# Editing a minibinder against a Hansschlegelia DUF3617 protein

The target is a DUF3617 family protein from Hansschlegelia.

Target sequence: MTAGFLRASLAAALGLALGCSPAWAENPFAGTWAPSCDPAPAKVVDNKLATLVFLDGAVKFSDFQCEILGWRKQGKRYRSELTCFKKGAEPVKRELAVRQIGEKLKVVVSEGAYAKILERCGN

Starting binder: SEERAEAKRERVAELIPEVEEQLREHPSEELRFLLELLQNFQASSSSNGPASVAAQYRFVRRQARRVLASVAADDPAYAELISRYRLIFGEAEQ

Computed backbone of the complex, before any changes:
């Protein structure tokens, strides 16, 4: 008969789905990140060009503003698909990978768009 | 469809001066990001395909919503921004 519905599985799935959104909404990497927070004078321009800003649900680097579509965590590694927007261009899909290395992050965006080891700067 | 895209451009154009005013009074990275996103939408929306315009508009709305979610509903400093957002973008649209 039609009584084959999985009541317990449905309740568990609902709870997990609702619980995941708040954790992903809080960006654990929020802040300004750069190769050096106090670069040598000869490196100031390069350092500024490499600066990356994480916001809630978003990341900015170079000329891109990207939406972070959803984090997947495996150990110290975090991955997300990005939709990236650049002035005057069609949006592009990219893959973001973040790895914690002590107090620093290794941040990589696919297809050579970005790759740096970064320190958190400021508050 | 084209009328919908024009309406989105008009809504964004109306929000830009409010975000600029709030950014001058209360500088923040969230507002700088939102302002740049709004300006990039205006620069791109007349030449990009409809799907790309829609995707960028959804990102604009999500970021605007996140800025507004961080303020108290009764804070008079943000009362005009809150009212403008709800009028322009529709709070219930998902």
């Amino acid at each position: 008969m039609t009584a084959g519905f999985l009541r317990a599985s449905l309740a568990a799935a609902l709870g997990l789905a609702l619980g995941c959104s708040p954790a992903w909404a809080e960006n654990p990497f929020a802040g300004t990140w750069a190769p050096s927070c106090d670069p040598a004078p000869a490196k100031v321009v390069d350092n500024k060009l490499a600066t990356l800003v994480f916001l809630d649900g978003a990341v900015k680097f170079s000329d891109f503003q990207c939406e972070i579509l959803g984090w997947r965590k495996q150990g110290k590694r975090y991955r997300s698909e990005l939709t990236c927007f650049k002035k005057g261009a069609e949006p592009v899909k990219r893959e973001l990978a973040v790895r914690q290395i002590g107090e620093k992050l290794k941040v990589v965006v696919s297809e050579g768009a970005y790759a740096k080891i970064l320190e958190r700067c400021g508050n | 469809s084209e009328e919908r895209a024009e309406a989105k451009r008009e809504r964004v154009a109306e929000l830009i001066p409010e975000v600029e005013e709030q950014l001058r009074e209360h500088p923040s990275e969230e507002l700088r990001f939102l302002l740049e996103l709004l300006q990039n939408f205006q620069a791109s929306s007349s030449s990009n395909g409809p799907a790309s315009v829609a995707a960028q508009y959804r990102f604009v709305r999500r970021q605007a919503r996140r800025v507004l979610a961080s303020v108290a509903a009764d804070d008079p400093a943000y009362a005009e921004l809150i009212s403008r957002y709800r009028l322009i973008f529709g709070e219930a649209e998902q």

All structures and outcomes here are computed, from predicted complexes assessed at the interface, and none is measured.

## Round 1: E30P

The binder's Glu30, early in helix 2, rests against the target's Leu55. With proline there, predicted affinity rises, and this design becomes the incumbent.

Pro30 keeps the contact, although the binder's Arg66 loses a hydrogen bond to the target's Asp56 backbone. Proline plausibly suits both a helix's first turn and a nonpolar neighbor.

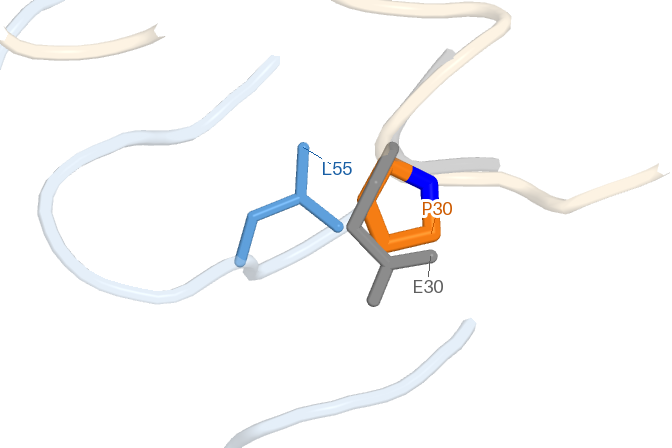
E30P beside target Leu55, with the old side chain gray, the new one orange and the target blue. Throughout, dashed lines are the polar contacts of just the one model drawn; a bond that most other predictions lack is treated as absent in the text.

## Round 2: F33I

Phe33, in binder helix 2, lies against target Leu55, Ala58, Lys60 and Gln65, and its backbone hydrogen-bonds to that glutamine. Predicted affinity falls with isoleucine.

Ile33 reaches only target Val53 and Leu55, and neighboring binder residues lose contacts with Gln65. A short, branched chain probably cannot cover the ring's footprint.

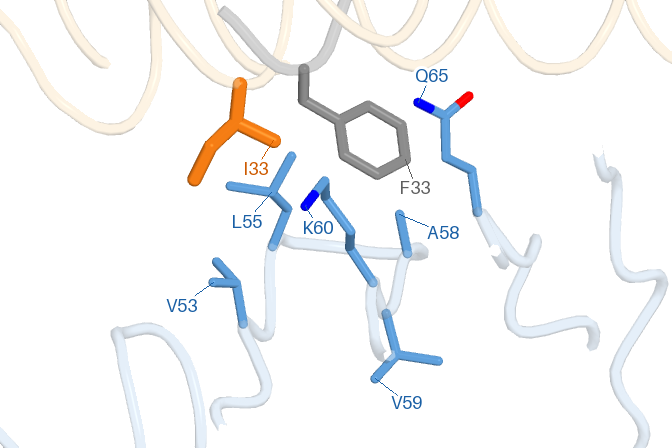
F33I among target Val53, Leu55, Ala58, Lys60 and Gln65.

## Round 3: L37I and S52K

In binder helix 2, Leu37 meets target Gln65 through its side chain and a backbone hydrogen bond. In helix 3, Ser52 hydrogen-bonds to target Glu90 and touches Pro91. When both change, predicted affinity falls sharply.

Lys52 forms a salt bridge with Glu90, but Ile37 and the binder's Phe33 lack their backbone bonds to Gln65. That disruption may outweigh the new bridge, though neither edit is isolated.

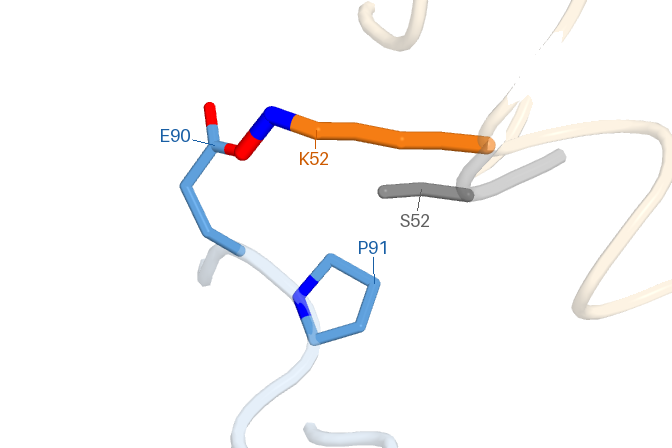
S52K near target Glu90 and Pro91, with the old binder laid onto the new pose.

## Round 4: F33L and E36H

These edits replace the binder's Phe33 ring and nearby Glu36, which forms a salt bridge with target Lys60 and touches Gln65. The result is a large fall in predicted affinity.

The binder shifts, leaving Leu33 against target Gly31, Val53 and Leu55, and His36 without a steady partner. Losing both ring and charge likely unseats helix 2.

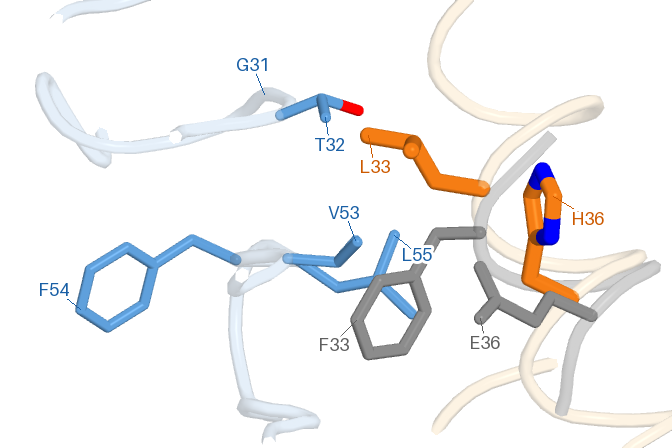
F33L and E36H near target Gly31, Val53 and Leu55, with the old binder laid onto the new pose.

## Round 5: N48D

Asn48, in the binder loop between helices 2 and 3, hydrogen-bonds to the target's Ala89 backbone. Aspartate makes predicted affinity fall.

Asp48 only grazes target Gly88, Ala89 and Glu90. Its side chain cannot donate a hydrogen bond, and Glu90 may repel its negative charge.

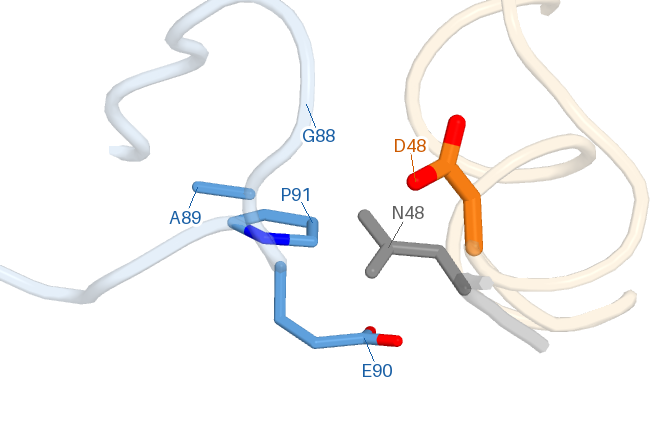
N48D beside target Gly88, Ala89, Glu90 and Pro91.

## Round 6: F33L

Leucine alone now replaces the binder's Phe33, whose ring spans from target Leu55 to Gln65. Predicted affinity falls steeply.

Leu33 retains only the Leu55 contact, and binder Glu36 and Leu37 lose interactions with Gln65. This edit is costly even without E36H, suggesting that the site needs a broad, flat shape as well as hydrophobicity.

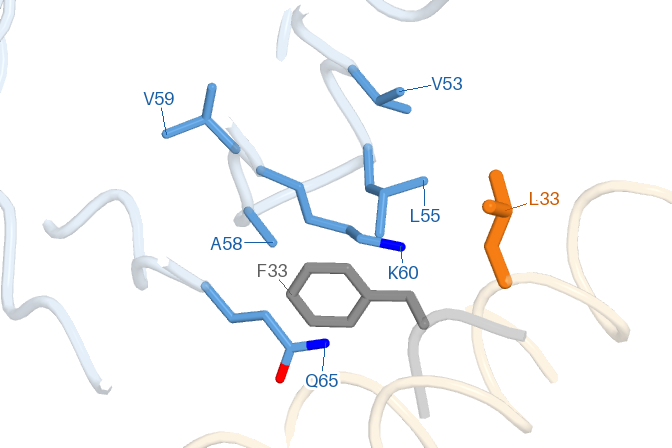
F33L among target Leu55, Ala58, Lys60 and Gln65.

## Round 7: F59V

Phe59, in binder helix 3, nestles against target Ala58, Cys66, Glu67 and Phe85. Valine brings a large fall in predicted affinity.

Val59 still touches Glu67 and Phe85 but misses Ala58 and Cys66, probably because it is too short to fill the site.

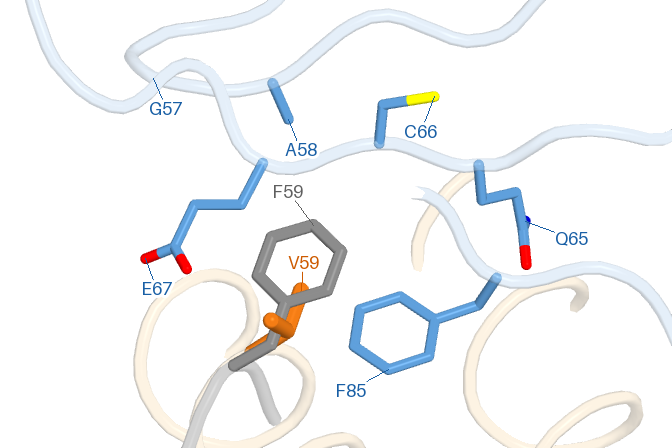
F59V with target Ala58, Cys66, Glu67 and Phe85.

## Round 8: E29Y and F59W

Glu29, which touches target Val53 from binder helix 2, becomes tyrosine, while Phe59, beside target Phe85, becomes tryptophan. Predicted affinity falls.

Tyr29 adds target Val45 to its contacts. Trp59 gains target Gln65 but loses Ala58, and the binder moves. The extra bulk may force a poorer fit, although either edit could be responsible.

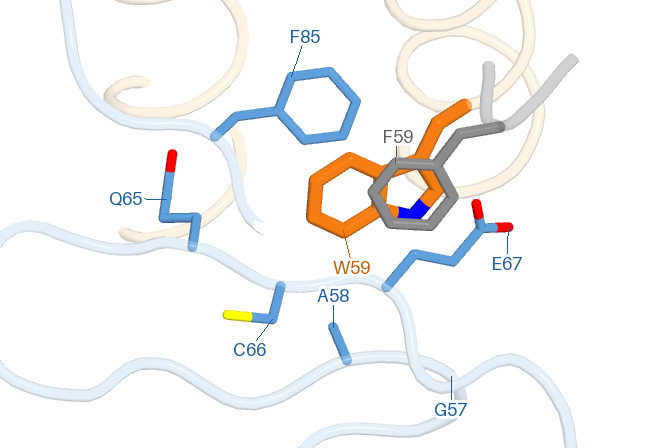
F59W with target Ala58, Gln65, Cys66, Glu67 and Phe85.

## Round 9: P30Y

Tyrosine replaces the binder's Pro30, which sits against target Leu55. Predicted affinity falls a long way.

The variant cannot be placed confidently on the target, so there are no contacts to explain the result. A bulky ring may fit poorly at this end of the helix.

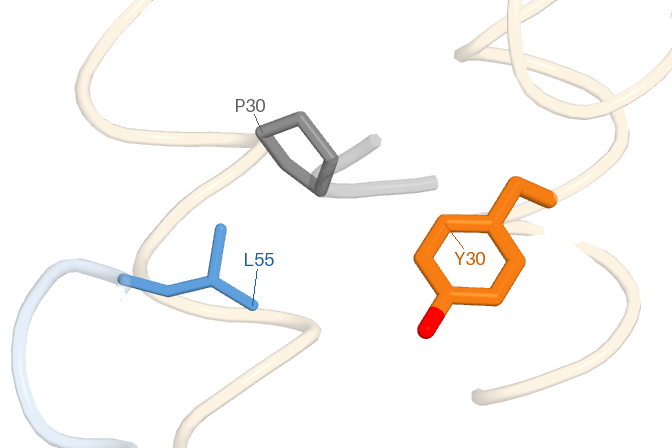
P30Y beside target Leu55, with the variant laid onto the earlier design's pose.

## Round 10: G49A

Gly49, in the binder's loop, just brushes target Glu90. With alanine, predicted affinity is about unchanged, and the incumbent stays.

The Ala49 backbone hydrogen-bonds to Glu90, while contacts with target Gln65, Lys87 and Gly88 disappear elsewhere. The gain and losses may cancel.

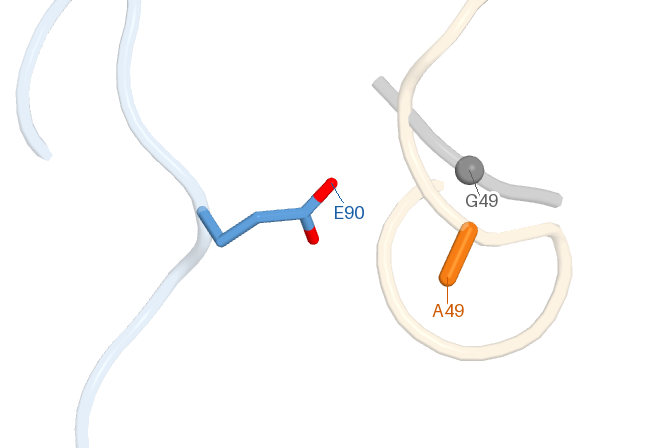
G49A next to target Glu90.

## Round 11: Q22L and A55L

Gln22, in binder helix 1, has no lasting target contact, and Ala55, in helix 3, only skims target Phe85. When both become leucine, predicted affinity rises. The pair joins E30P in the incumbent.

The binder's new Leu55 reaches target Thr83, and its Arg58 gains a salt bridge with target Glu67. Leu22 still has no steady partner. Better filling at position 55 is a plausible cause, but the edits' contributions cannot be separated.

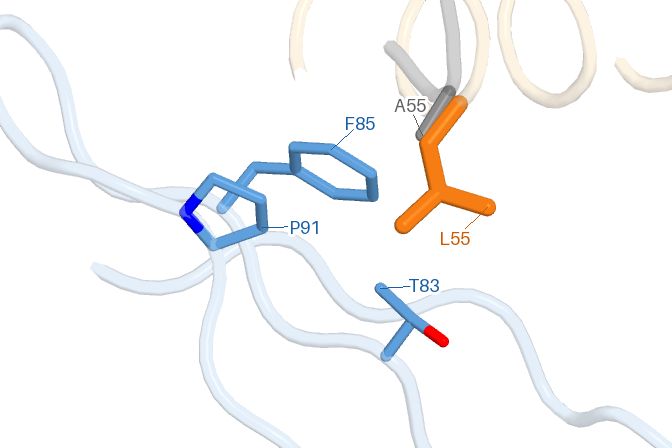
A55L with target Thr83, Phe85 and Pro91.

## Round 12: R62K

Arg62, in binder helix 3, forms a salt bridge with target Glu67. Lysine leaves predicted affinity roughly level and is not carried forward.

Lys62 preserves the bridge, suggesting that either positive side chain serves here.

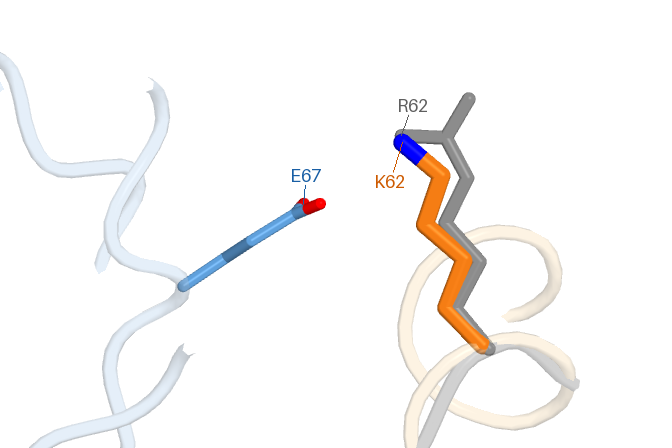
R62K facing target Glu67, with the old binder laid onto the new pose.

## Round 13: P30I

Isoleucine takes the place of the binder's Pro30, against target Leu55. Predicted affinity falls sharply.

No reliable binding arrangement emerges, so the cause is uncertain. Like tyrosine, isoleucine may suit this first helical turn less well than proline or the original glutamate.

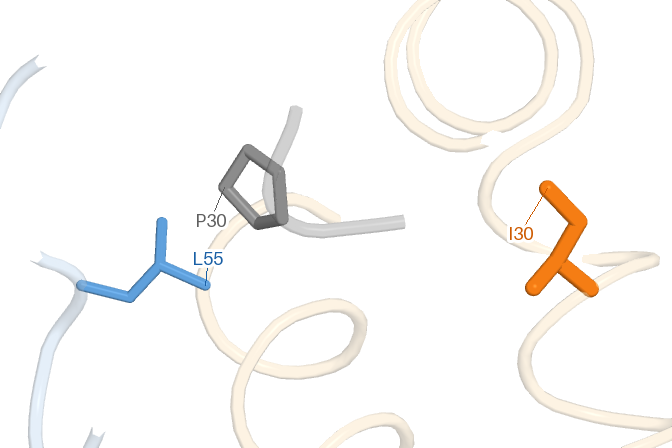
P30I beside target Leu55, with the variant laid onto the earlier design's pose.

## Round 14: L37M

The binder's Leu37 touches target Gln65 and hydrogen-bonds to it through the backbone. Predicted affinity holds about steady with methionine, so the incumbent keeps leucine.

Met37 makes only glancing contact, and other links to Gln65 fade. In possible compensation, binder Glu29 forms a salt bridge with target Lys60, and binder Phe33 reaches target Val53 and Val59.

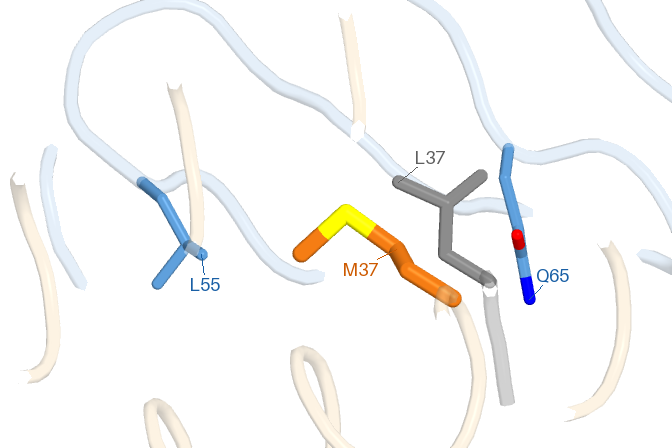
L37M near target Leu55 and Gln65.

## Round 15: F33I and F59Y

The binder's Phe33 and Phe59 both touch target Ala58 and Gln65 in the incumbent. Replacing them together produces a steep fall in predicted affinity.

Ile33 contacts just target Leu55 and Lys60. Tyr59 hydrogen-bonds to target Gln65 but loses Cys66. Since F33I alone costs less on an earlier incumbent, tyrosine may add a penalty, but it is not tested separately.

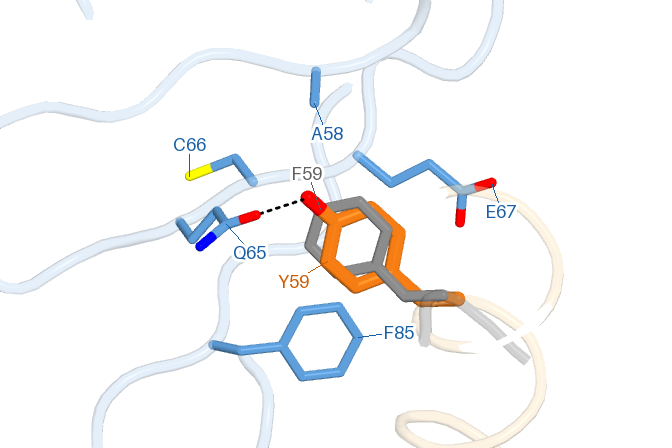
F59Y among target Ala58, Gln65, Cys66, Glu67 and Phe85, with the old binder laid onto the new pose.

## Round 16: F59L

The binder's Phe59 currently meets target Ala58, Gln65, Cys66, Glu67 and Phe85. With leucine, predicted affinity falls heavily.

Leu59 keeps only Glu67 and Phe85, just as valine does. Reaching across this site seems to take a ring.

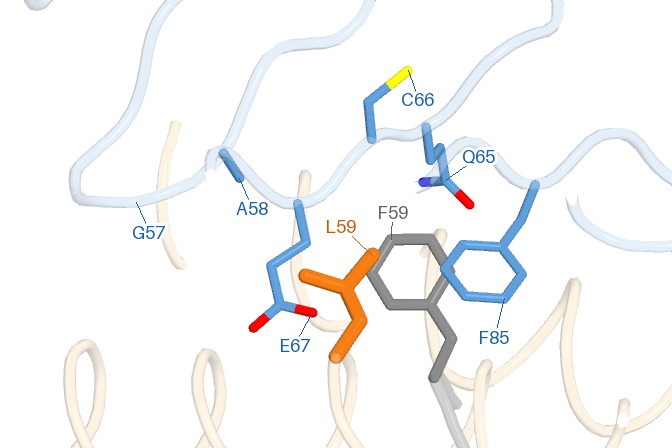
F59L with target Ala58, Gln65, Cys66, Glu67 and Phe85.

## Round 17: A43L and R62Q

Ala43, in binder helix 2, touches target Lys87, while binder Arg62 pairs with target Glu67. Predicted affinity falls when they become leucine and glutamine.

Leu43 still meets Lys87, but Gln62 has no steady contact. The lost charge pair is a likely cause, despite a new bridge from binder Arg66 to target Asp56, though A43L could also contribute.

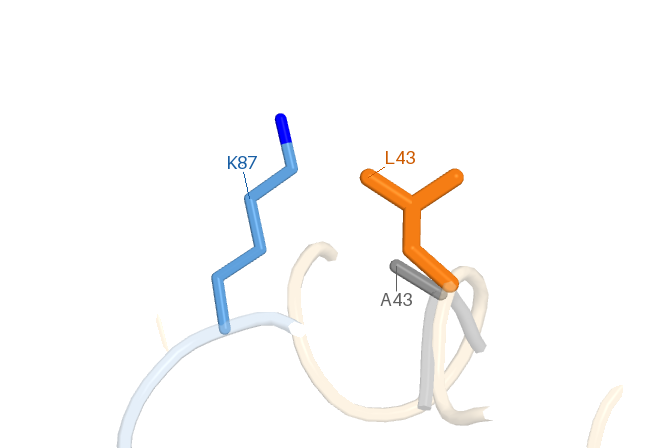
A43L next to target Lys87.

## Round 18: N48Q and R66K

The binder's Asn48 hydrogen-bonds to the target's Ala89 backbone and touches Glu90. Arg66, in binder helix 3, leans on target Asp56. The paired edits leave predicted affinity essentially unchanged, and neither is kept.

Gln48 preserves the hydrogen bond, and Lys66 forms a salt bridge with Asp56. Keeping an amide and a positive charge probably explains the tolerance.

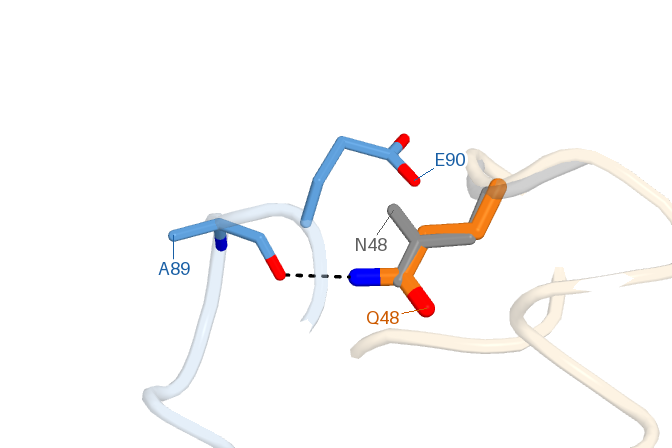
N48Q beside target Ala89 and Glu90, with the old binder laid onto the new pose.

## The final design: E30P, Q22L and A55L

The best design carries E30P, Q22L and A55L. Its predicted affinity is far above the starting binder's, and its interface is modelled with confidence.

Final binder: SEERAEAKRERVAELIPEVEELLREHPSEPLRFLLELLQNFQASSSSNGPASVALQYRFVRRQARRVLASVAADDPAYAELISRYRLIFGEAEQ

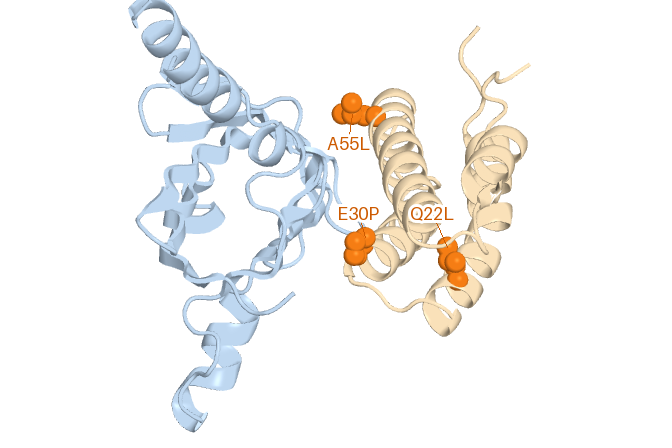
The final complex, with the target pale blue, the binder pale orange and the side chains changed from the start as orange spheres.

## What this target wants from a binder

Above all, the predictions favor phenylalanine at binder positions 33 and 59. The first covers target Leu55, Ala58, Lys60 and Gln65, and the second stretches from Ala58 to Phe85. Smaller aliphatic side chains lower predicted affinity at both. Tryptophan and tyrosine at 59, tried only alongside other edits, show no advantage.

Proline is favored at binder position 30, against target Leu55, where tyrosine and isoleucine are best avoided. Leucines at binder positions 22 and 55 are favored as a pair, with only the latter in steady contact, at target Thr83.

Around this core, the predictions lean toward complementary polar groups, partly on the evidence of paired edits: an acid at binder position 36 for target Lys60, a positive charge at 62 for target Glu67, and a neutral amide at 48 for the target's Ala89 backbone. They disfavor aspartate at 48, so close to the target's Glu90.